Mutating a 68-residue minibinder against an alpha/beta fold hydrolase

The target is an alpha/beta fold hydrolase from Gammaproteobacteria, possibly a single domain of the protein.

Target sequence: MAQELLARQREGSAKQRIASVCLLNGGLFPETHKPVLIQKLLLSPLGPLVSKLITKRKFADNLRRIFGPNTPPTPEVVDSLWQLLNHNNGLAVMHKLIDYMPQRQQHRERWVEAIIESNVPVKLINGSKDPISGQHMAQRYRQLISNASNANDVTELTQLGHYPQLEDAEAVTTAYLQFRDSLNQS

Starting binder sequence: SEYEFLKKFFSNMALDGFLVMQEGDEDSRAWVFESFNSGALYVIVFRGETYDFDNEDDAIDFIDDLPR

Predicted starting complex, target first:
């Protein structure tokens, strides 16, 4: 969504002005995304069947693999994400998560150009230990913004995984507000 | 405070990111979160109210209609 709104603003079709953007480990660049086996199966024609076979224990094990080694998911986080998967909207949410990856591939060039050519300040806060979109995504992002003219910044949280905001909300909040403060000092 | 506001959302949301619309005073500002919590994929906070959307098009339509 943020990338689409940035693209619309650059193209002159946006009705509202974006002041700033913060990106997390959400897999901005499909070429750097390393999906785990379960994500690949969910994208296949077997996806609806696979989603019904996932147990809470297996789900929790998969979450632990993508969280940082010292910040495993708490029981509350596991329960919250598991309830989201199993609520009346759980299959709809899972399908939308899956569609999110192909949509990024379909619009990749337009969205990447919107970030590097935008007047809008963009912050990346990245959990480096994430096997899906960790340090390799942050490295790709730094390469892309090396020629950008806007205020861009990257914070790498070297011990955090795929959900840095859940793993250490204070570190993420601090990094973002430092970025916001730097914009106000100009 | 903005710190406590953000920390609250960060502690409870599987976010890919967020953005700030219409920076300025608090009455003009909107926060737009891409979230998986509570079945909503998109959460917009504007003037202390929370608005949930399950698709991008409806969320963008809401953003386009925000007062200045």
């Amino acid at each position: 969504m943020a990338q689409e709104l940035l693209a619309r603003q650059r193209e002159g079709s946006a009705k509202q002005r974006i002041a700033s953007v913060c990106l997390l480990n959400g897999g901005l660049f499909p070429e750097t995304h390393k999906p785990v086996l379960i994500q690949k199966l969910l994208l296949s024609p077997l996806g609806p069947l696979v989603s019904k076979l996932i147990t809470k224990r297996k789900f929790a094990d998969n979450l632990r693999r993508i969280f940082g080694p010292n910040t495993p998911p708490t029981p509350e986080v596991v329960d919250s994400l598991w309830q989201l998967l199993n609520h009346n909207n759980g299959l709809a949410v899972m399908h939308k998560l899956i569609d999110y990856m192909p949509q990024r591939q379909q619009h990749r060039e337009r969205w990447v150009e919107a970030i590097i050519e935008s007047n809008v300040p963009v912050k990346l806060i990245n959990g480096s230990k994430d096997p899906i979109s960790g340090q390799h995504m942050a490295q790709r992002y730094r390469q892309l913004i090396s020629n950008a003219s806007n205020a861009n910044d990257v914070t790498e949280l070297t011990q955090l995984g795929h959900y840095p905001q859940l793993e250490d909300a204070e570190a993420v909040t601090t990094a973002y507000l430092q970025f916001r403060d730097s914009l106000n000092q100009s | 405070s903005e710190y406590e506001f953000l920390k609250k959302f960060f502690s409870n949301m599987a976010l890919d990111g967020f953005l700030v619309m219409q920076e300025g005073d608090e009455d003009s500002r909107a926060w737009v979160f891409e979230s998986f919590n509570s079945g909503a994929l998109y959460v917009i906070v504007f003037r202390g109210e929370t608005y949930d959307f399950d698709n991008e098009d409806d969320a963008i339509d809401f953003i386009d209609d925000l007062p200045r």

All structures and binding effects here are computed, and none has been tested experimentally.

1. The Arg68Gln candidate, built from the starting binder, is predicted to bind neither more strongly nor more weakly. The binder's terminal arginine hydrogen-bonds to the backbone of target Lys15, whereas glutamine only grazes target Gln16. That bond appears to be worth little, and the starting binder remains the working design.

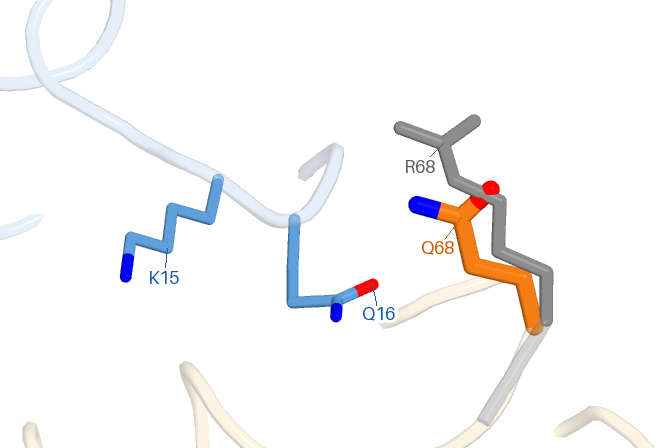
Arg68Gln beside target Lys15 and Gln16, with the old side chain in gray, the new one in orange and target residues in blue. Only one of the repeated predictions is pictured each time, with dashes for its possible hydrogen bonds; the discussion ignores those that don't recur across predictions.

2. Relative to the working design, Val32Trp makes an equivalent binder in the prediction. On the binder's second strand, valine rests against target Met1, and the larger tryptophan also reaches target Leu5 and Ile18. Contacts shift elsewhere too, with binder Asp16 losing its backbone hydrogen bond to target Leu24. The gains and losses may cancel, and Val32 stays.

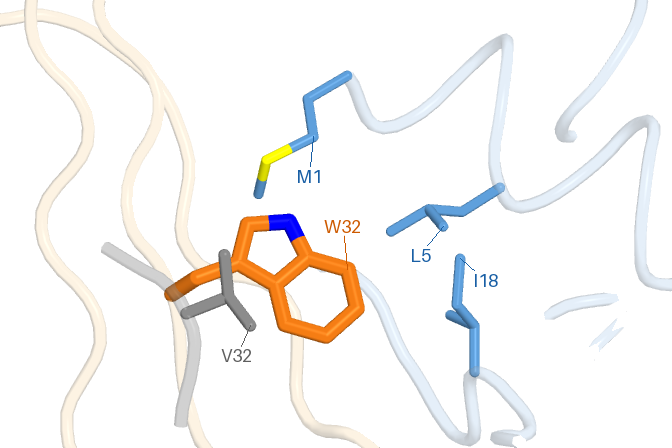
Val32Trp with target Met1, Leu5 and Ile18.

3. Phe18Gln + Thr50Glu + Ile63Leu versus the working design: stronger predicted binding. At binder loop position 18, glutamine gives up phenylalanine's backbone hydrogen bond to target Cys22 and its packing against Cys22 and Tyr176. In the binder's second helix, Leu63 trades packing against target Gln16 for a backbone hydrogen bond to it and a nonpolar contact with target Leu5. Position 50, on the fourth strand, has no lasting target contact either way. Binder Phe10 now reaches target Tyr176, which may compensate for the missing ring, but no single mutation can be credited. All three enter the working design.

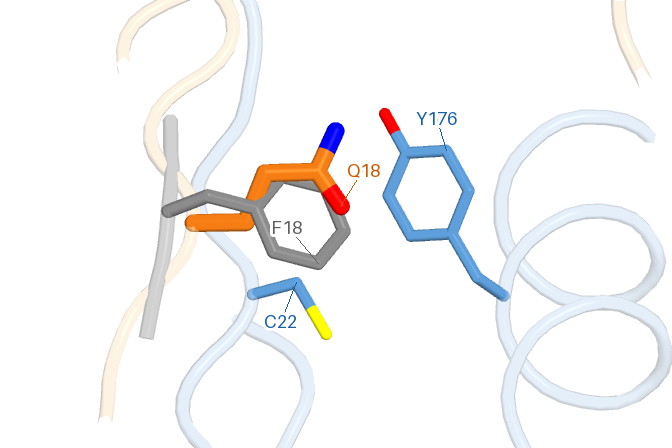
Phe18Gln with target Cys22 and Tyr176.

4. The predicted outcome for Gln22Phe, compared with the working design, is a gain in binding. On the binder's first strand, glutamine only brushes target Arg17 and Ala19, while phenylalanine settles against target Gln16 and Ile18. Binder Leu41 also picks up target Ala92. The likely benefit is that a loosely engaged polar side chain gives way to a ring that can bury nonpolar surface. Phe22 is carried forward.

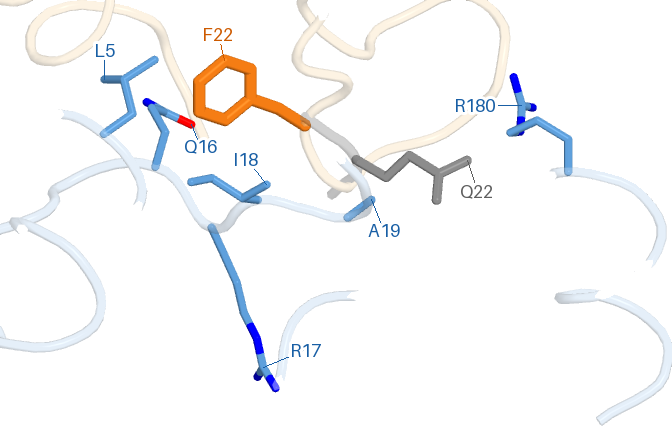
Gln22Phe with target Leu5, Gln16, Arg17, Ile18, Ala19 and Arg180.

5. The Met21Asp candidate shows sharply reduced binding in the model. Binder Met21, on the first strand, makes backbone hydrogen bonds with target Ala19 and Ser20 and lays its side chain against target Arg180. Aspartate keeps the backbone bonds but loses the packing, and the salt bridge from binder Glu34 to target Lys96 also disappears. A short, charged group is probably a poor substitute for methionine's long nonpolar chain, even near an arginine. Met21 stays.

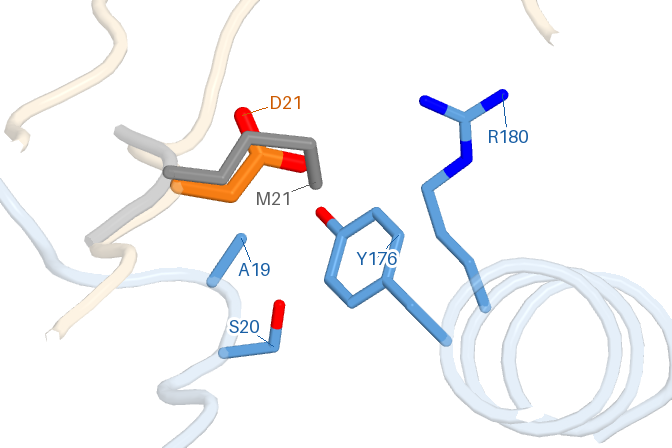
Met21Asp with target Ala19, Ser20, Tyr176 and Arg180.

6. Relative to the working design, Met21Lys is predicted to disfavor complex formation. Lysine preserves both the backbone bonds and the packing against target Arg180, but it puts two positive charges side by side, and binder Glu34 again loses target Lys96. Its length may explain why it costs less than aspartate, and its charge why it still falls short of methionine. The mutation is dropped.

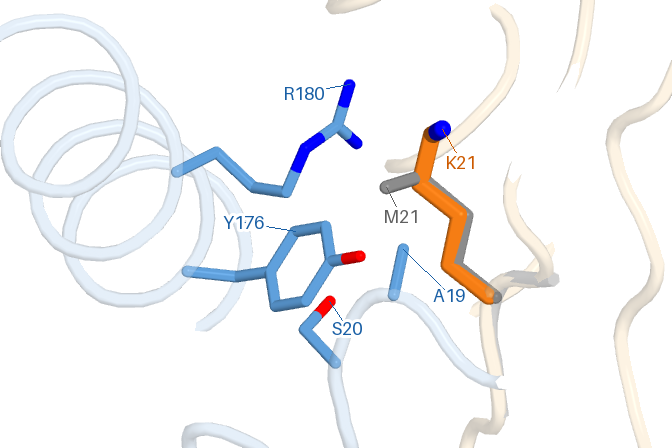
Met21Lys with target Ala19, Ser20, Tyr176 and Arg180.

7. Built from the working design, the Leu15Phe candidate is modeled as neither stronger nor weaker. This binder loop residue moves its contact from target Lys96 to Leu97 and adds a backbone hydrogen bond to target Gln165. Meanwhile, binder Glu34 loses its salt bridge and binder Leu41 leaves target Ala92. This looks like an even trade, and Leu15 is retained.

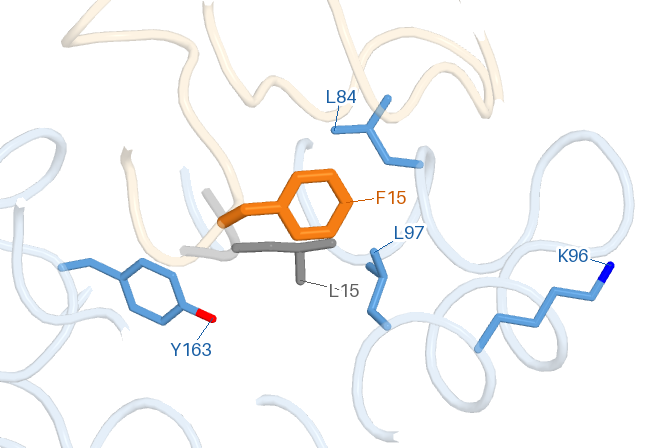
Leu15Phe with target Leu84, Lys96, Leu97 and Tyr163.

8. Relative to the working design, Lys7Gln + Glu56Leu is expected to make a poorer binder. In the binder's first helix, Gln7 still touches target Thr173 and adds Ala169, but it loses lysine's salt bridge to target Glu170. In the second helix, Leu56 removes a negative charge from beside target Glu4 and reaches Leu5, at the price of a hydrogen bond to the backbone of target Met1. Either lost polar interaction could account for the decline. Neither mutation is kept.

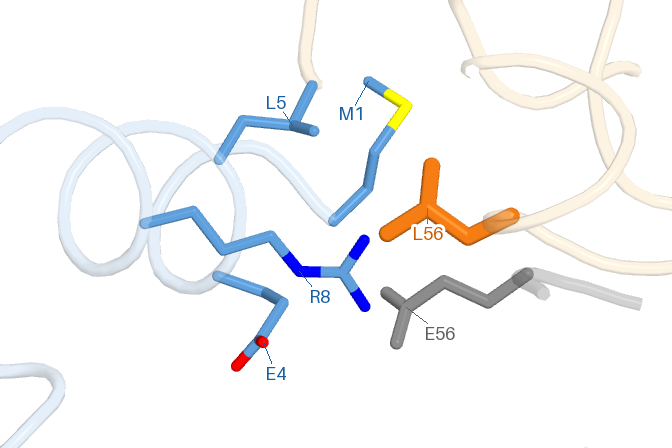
Glu56Leu with target Met1, Glu4, Leu5 and Arg8.

9. Ala14Phe + Met21Ser + Glu23Trp versus the working design: much weaker predicted binding. In a binder loop where alanine hardly made contact, Phe14 nestles against target Ser80, Leu81, Leu84 and Leu166. However, binder Ser21 exchanges packing against target Arg180 for a hydrogen bond to target Ser20. Binder Trp23 keeps glutamate's backbone bond and packing but cannot form its salt bridge to target Arg17. Those losses may outweigh the new hydrophobic contacts, though the effects cannot be separated. The working design is unchanged.

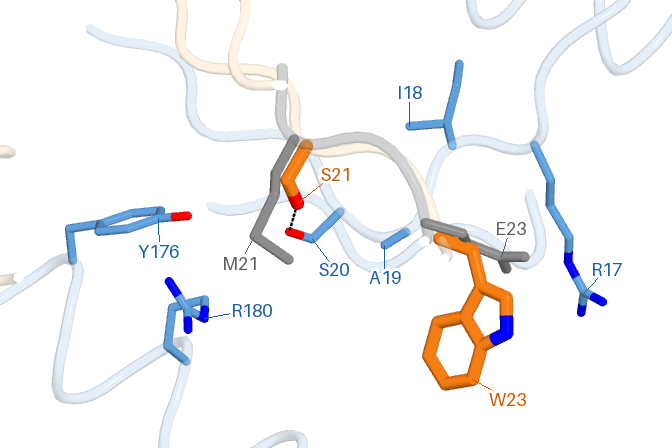
Met21Ser and Glu23Trp with target Arg17, Ile18, Ala19, Ser20, Tyr176 and Arg180.

10. The computed outcome for Tyr3Glu + Gly39Asp, set against the working design, is a loss of binding. Tyr3, in the binder's first helix, lies against target Thr173 and Leu177. Glutamate keeps only Leu177 and brings a negative charge close to target Glu170. At binder loop position 39, aspartate touches target His87 but loses glycine's backbone hydrogen bond to it. Repulsion and reduced packing at position 3 are plausible causes, although neither mutation is tested alone. Both are set aside.

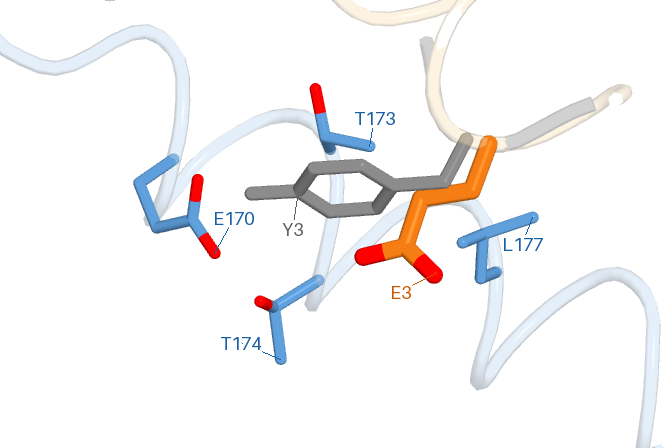
Tyr3Glu with target Glu170, Thr173, Thr174 and Leu177.

11. The Met13Pro + Gly39Asp candidate shows improved predicted binding. Binder Met13 contacts target Gln165, whereas proline sits against target Ser80 and Leu166 and may stiffen its loop. Binder Asp16 now supplies a backbone hydrogen bond to target Gln165, and binder Asp39 hydrogen-bonds to both target His87 and Asn88. Since Gly39Asp also appears in the preceding loss, it does not guarantee a gain, and its contacts seem to depend on the accompanying mutation. The pair joins the working design.

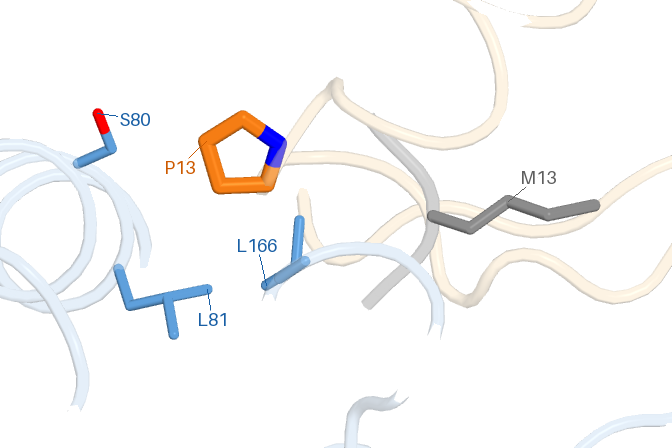
Met13Pro with target Ser80, Leu81 and Leu166, the old binder overlaid on the new pose.

12. Relative to the working design, Phe10Asn strongly disfavors complex formation in the model. From the binder's first helix, the phenylalanine ring lies across target Gln165, Val172, Thr173 and Tyr176. Asparagine offers only a hydrogen bond to target Thr173. A small polar side chain presumably cannot replace the surface buried by the ring, so Phe10 stays.

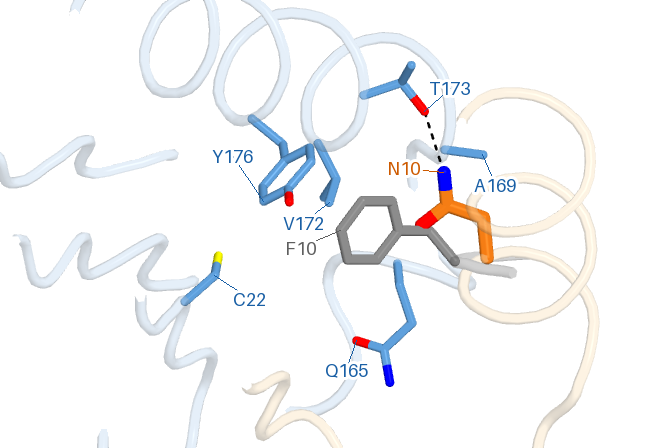
Phe10Asn with target Cys22, Gln165, Ala169, Val172, Thr173 and Tyr176.

13. The Glu2Trp candidate, built from the working design, is predicted to be by far the weaker binder. Glu2, in the binder's first helix, forms a salt bridge with target Arg180, while tryptophan finds no stable partner. Farther away, binder Phe36 loses target Leu81 and Lys96. This site appears to reward a complementary charge and have little use for hydrophobic bulk. Glu2 is retained.

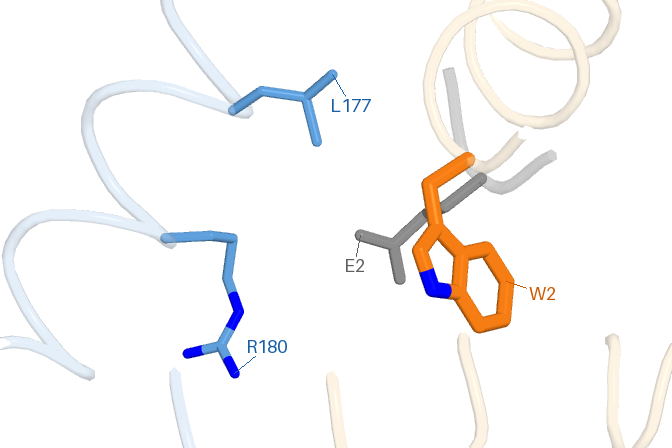
Glu2Trp with target Leu177 and Arg180.

14. Relative to the working design, Leu41Pro + Leu66Phe makes a much poorer binder in the prediction. Leu41, on the binder's third strand, leans on target Lys96 and makes a backbone hydrogen bond to it, and proline loses both interactions. In the binder's terminal loop, Phe66 loses leucine's backbone bond to target Gln16. Proline lacks a backbone NH and generally suits strands poorly, making it a reasonable suspect, but Phe66 may contribute. Neither is kept.

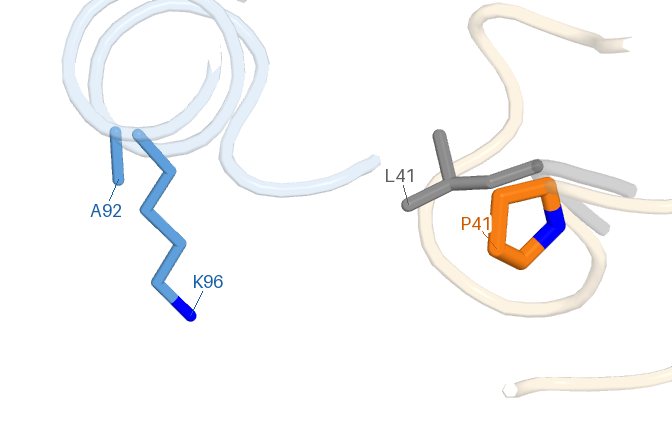
Leu41Pro with target Ala92 and Lys96.

15. Met21Glu + Glu56Met versus the working design: far weaker computed binding. Binder Glu21 keeps methionine's contacts and even adds a salt bridge to target Arg180, while binder Met56 touches target Met1 and Glu4 just as glutamate did. These local contacts do not explain the drop. The cost of stripping water from a charge at position 21 is one possibility, consistent with the aspartate and lysine candidates. Contacts also lapse elsewhere, including binder Phe22 with target Arg17. Both mutations are discarded.

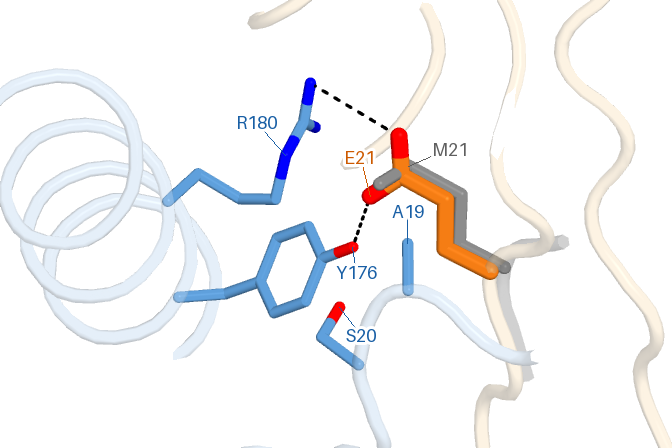
Met21Glu with target Ala19, Ser20, Tyr176 and Arg180.

16. The predicted outcome for Gln18Phe + Leu19Ala, compared with the working design, is a large loss of binding. The restored binder Phe18 keeps glutamine's contact with target Leu23 and adds target Ala2. Binder Ala19 preserves the first strand's backbone bond to target Cys22, so the direct contacts offer no explanation. The effect may be indirect, as hydrogen bonds vanish from binder Asp39 to target Asn88 and from binder Leu41 to target Lys96. The working design stands.

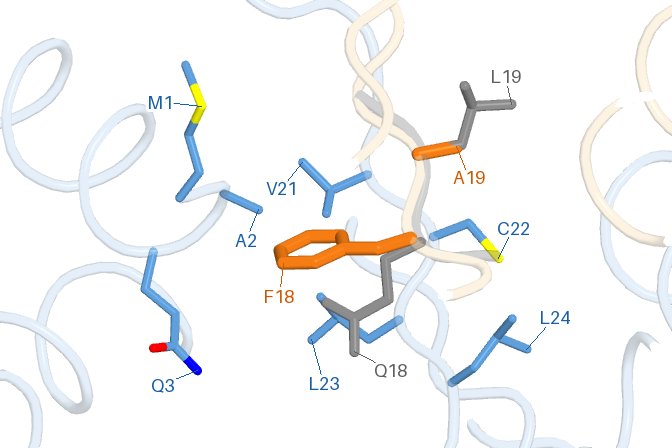
Gln18Phe and Leu19Ala with target Met1 to Gln3 and Val21 to Leu24.

17. The Asn12Glu + Ser38Pro candidate shows greatly reduced binding in the model. Binder loop position 12 only skims target Leu166 with either residue. Binder Ser38, in another loop, hydrogen-bonds to the backbone of target His87 and Asn89, whereas proline merely touches His87, and neighboring binder Asp39 loses its bond to target Asn88. Disruption of this polar network is the likelier cause, although the mutations are not tested separately. Neither is adopted.

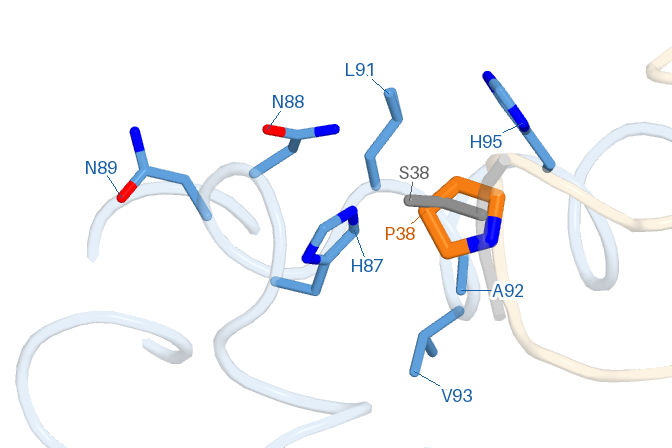
Ser38Pro with target residues including His87, Asn88 and Asn89.

The best design overall is candidate 11, which carries Met13Pro + Phe18Gln + Gln22Phe + Gly39Asp + Thr50Glu + Ile63Leu. It is predicted to bind far better than the starting binder, and its interface is modeled with confidence.

Final binder sequence: SEYEFLKKFFSNPALDGQLVMFEGDEDSRAWVFESFNSDALYVIVFRGEEYDFDNEDDAIDFLDDLPR

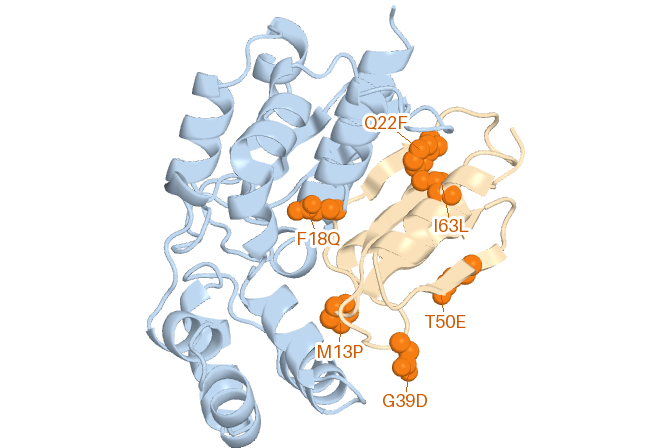
The whole final complex, with the target in pale blue, the binder in pale orange and side chains that differ from the start as orange spheres.

For this target, the predictions favor a binder whose first strand pairs, backbone to backbone, with the target stretch from Arg17 to Cys22. Along that strand they prefer a long, uncharged side chain such as methionine at position 21, where every replacement tried belongs to a poorer candidate despite intact backbone bonds. At position 22 they favor an aromatic ring against target Gln16 and Ile18, the only gain traced to a single mutation. Binder Leu19 and Glu23 also look worth keeping, on evidence from combined mutations.

In the binder's first helix, the predictions favor a large hydrophobic residue at position 10, facing target Val172 and Tyr176, and an acid at position 2, facing target Arg180. Less directly, they support binder Tyr3 against target Thr173 and Leu177 and binder Lys7 opposite target Glu170. Combined mutations likewise support proline at binder position 13, hydrogen-bonding side chains at 38 and 39 for the target's His87 to Asn89 loop, and leucine at 41 against target Lys96.

The predictions argue against a charge at binder position 21, a small polar residue at 10 and a bulky aromatic at 2, and more tentatively against proline at 38 or 41 and an acid at 3. Extra bulk at 15 or 32 brings no predicted benefit, so weigh each new contact against what the rest of the interface gives up.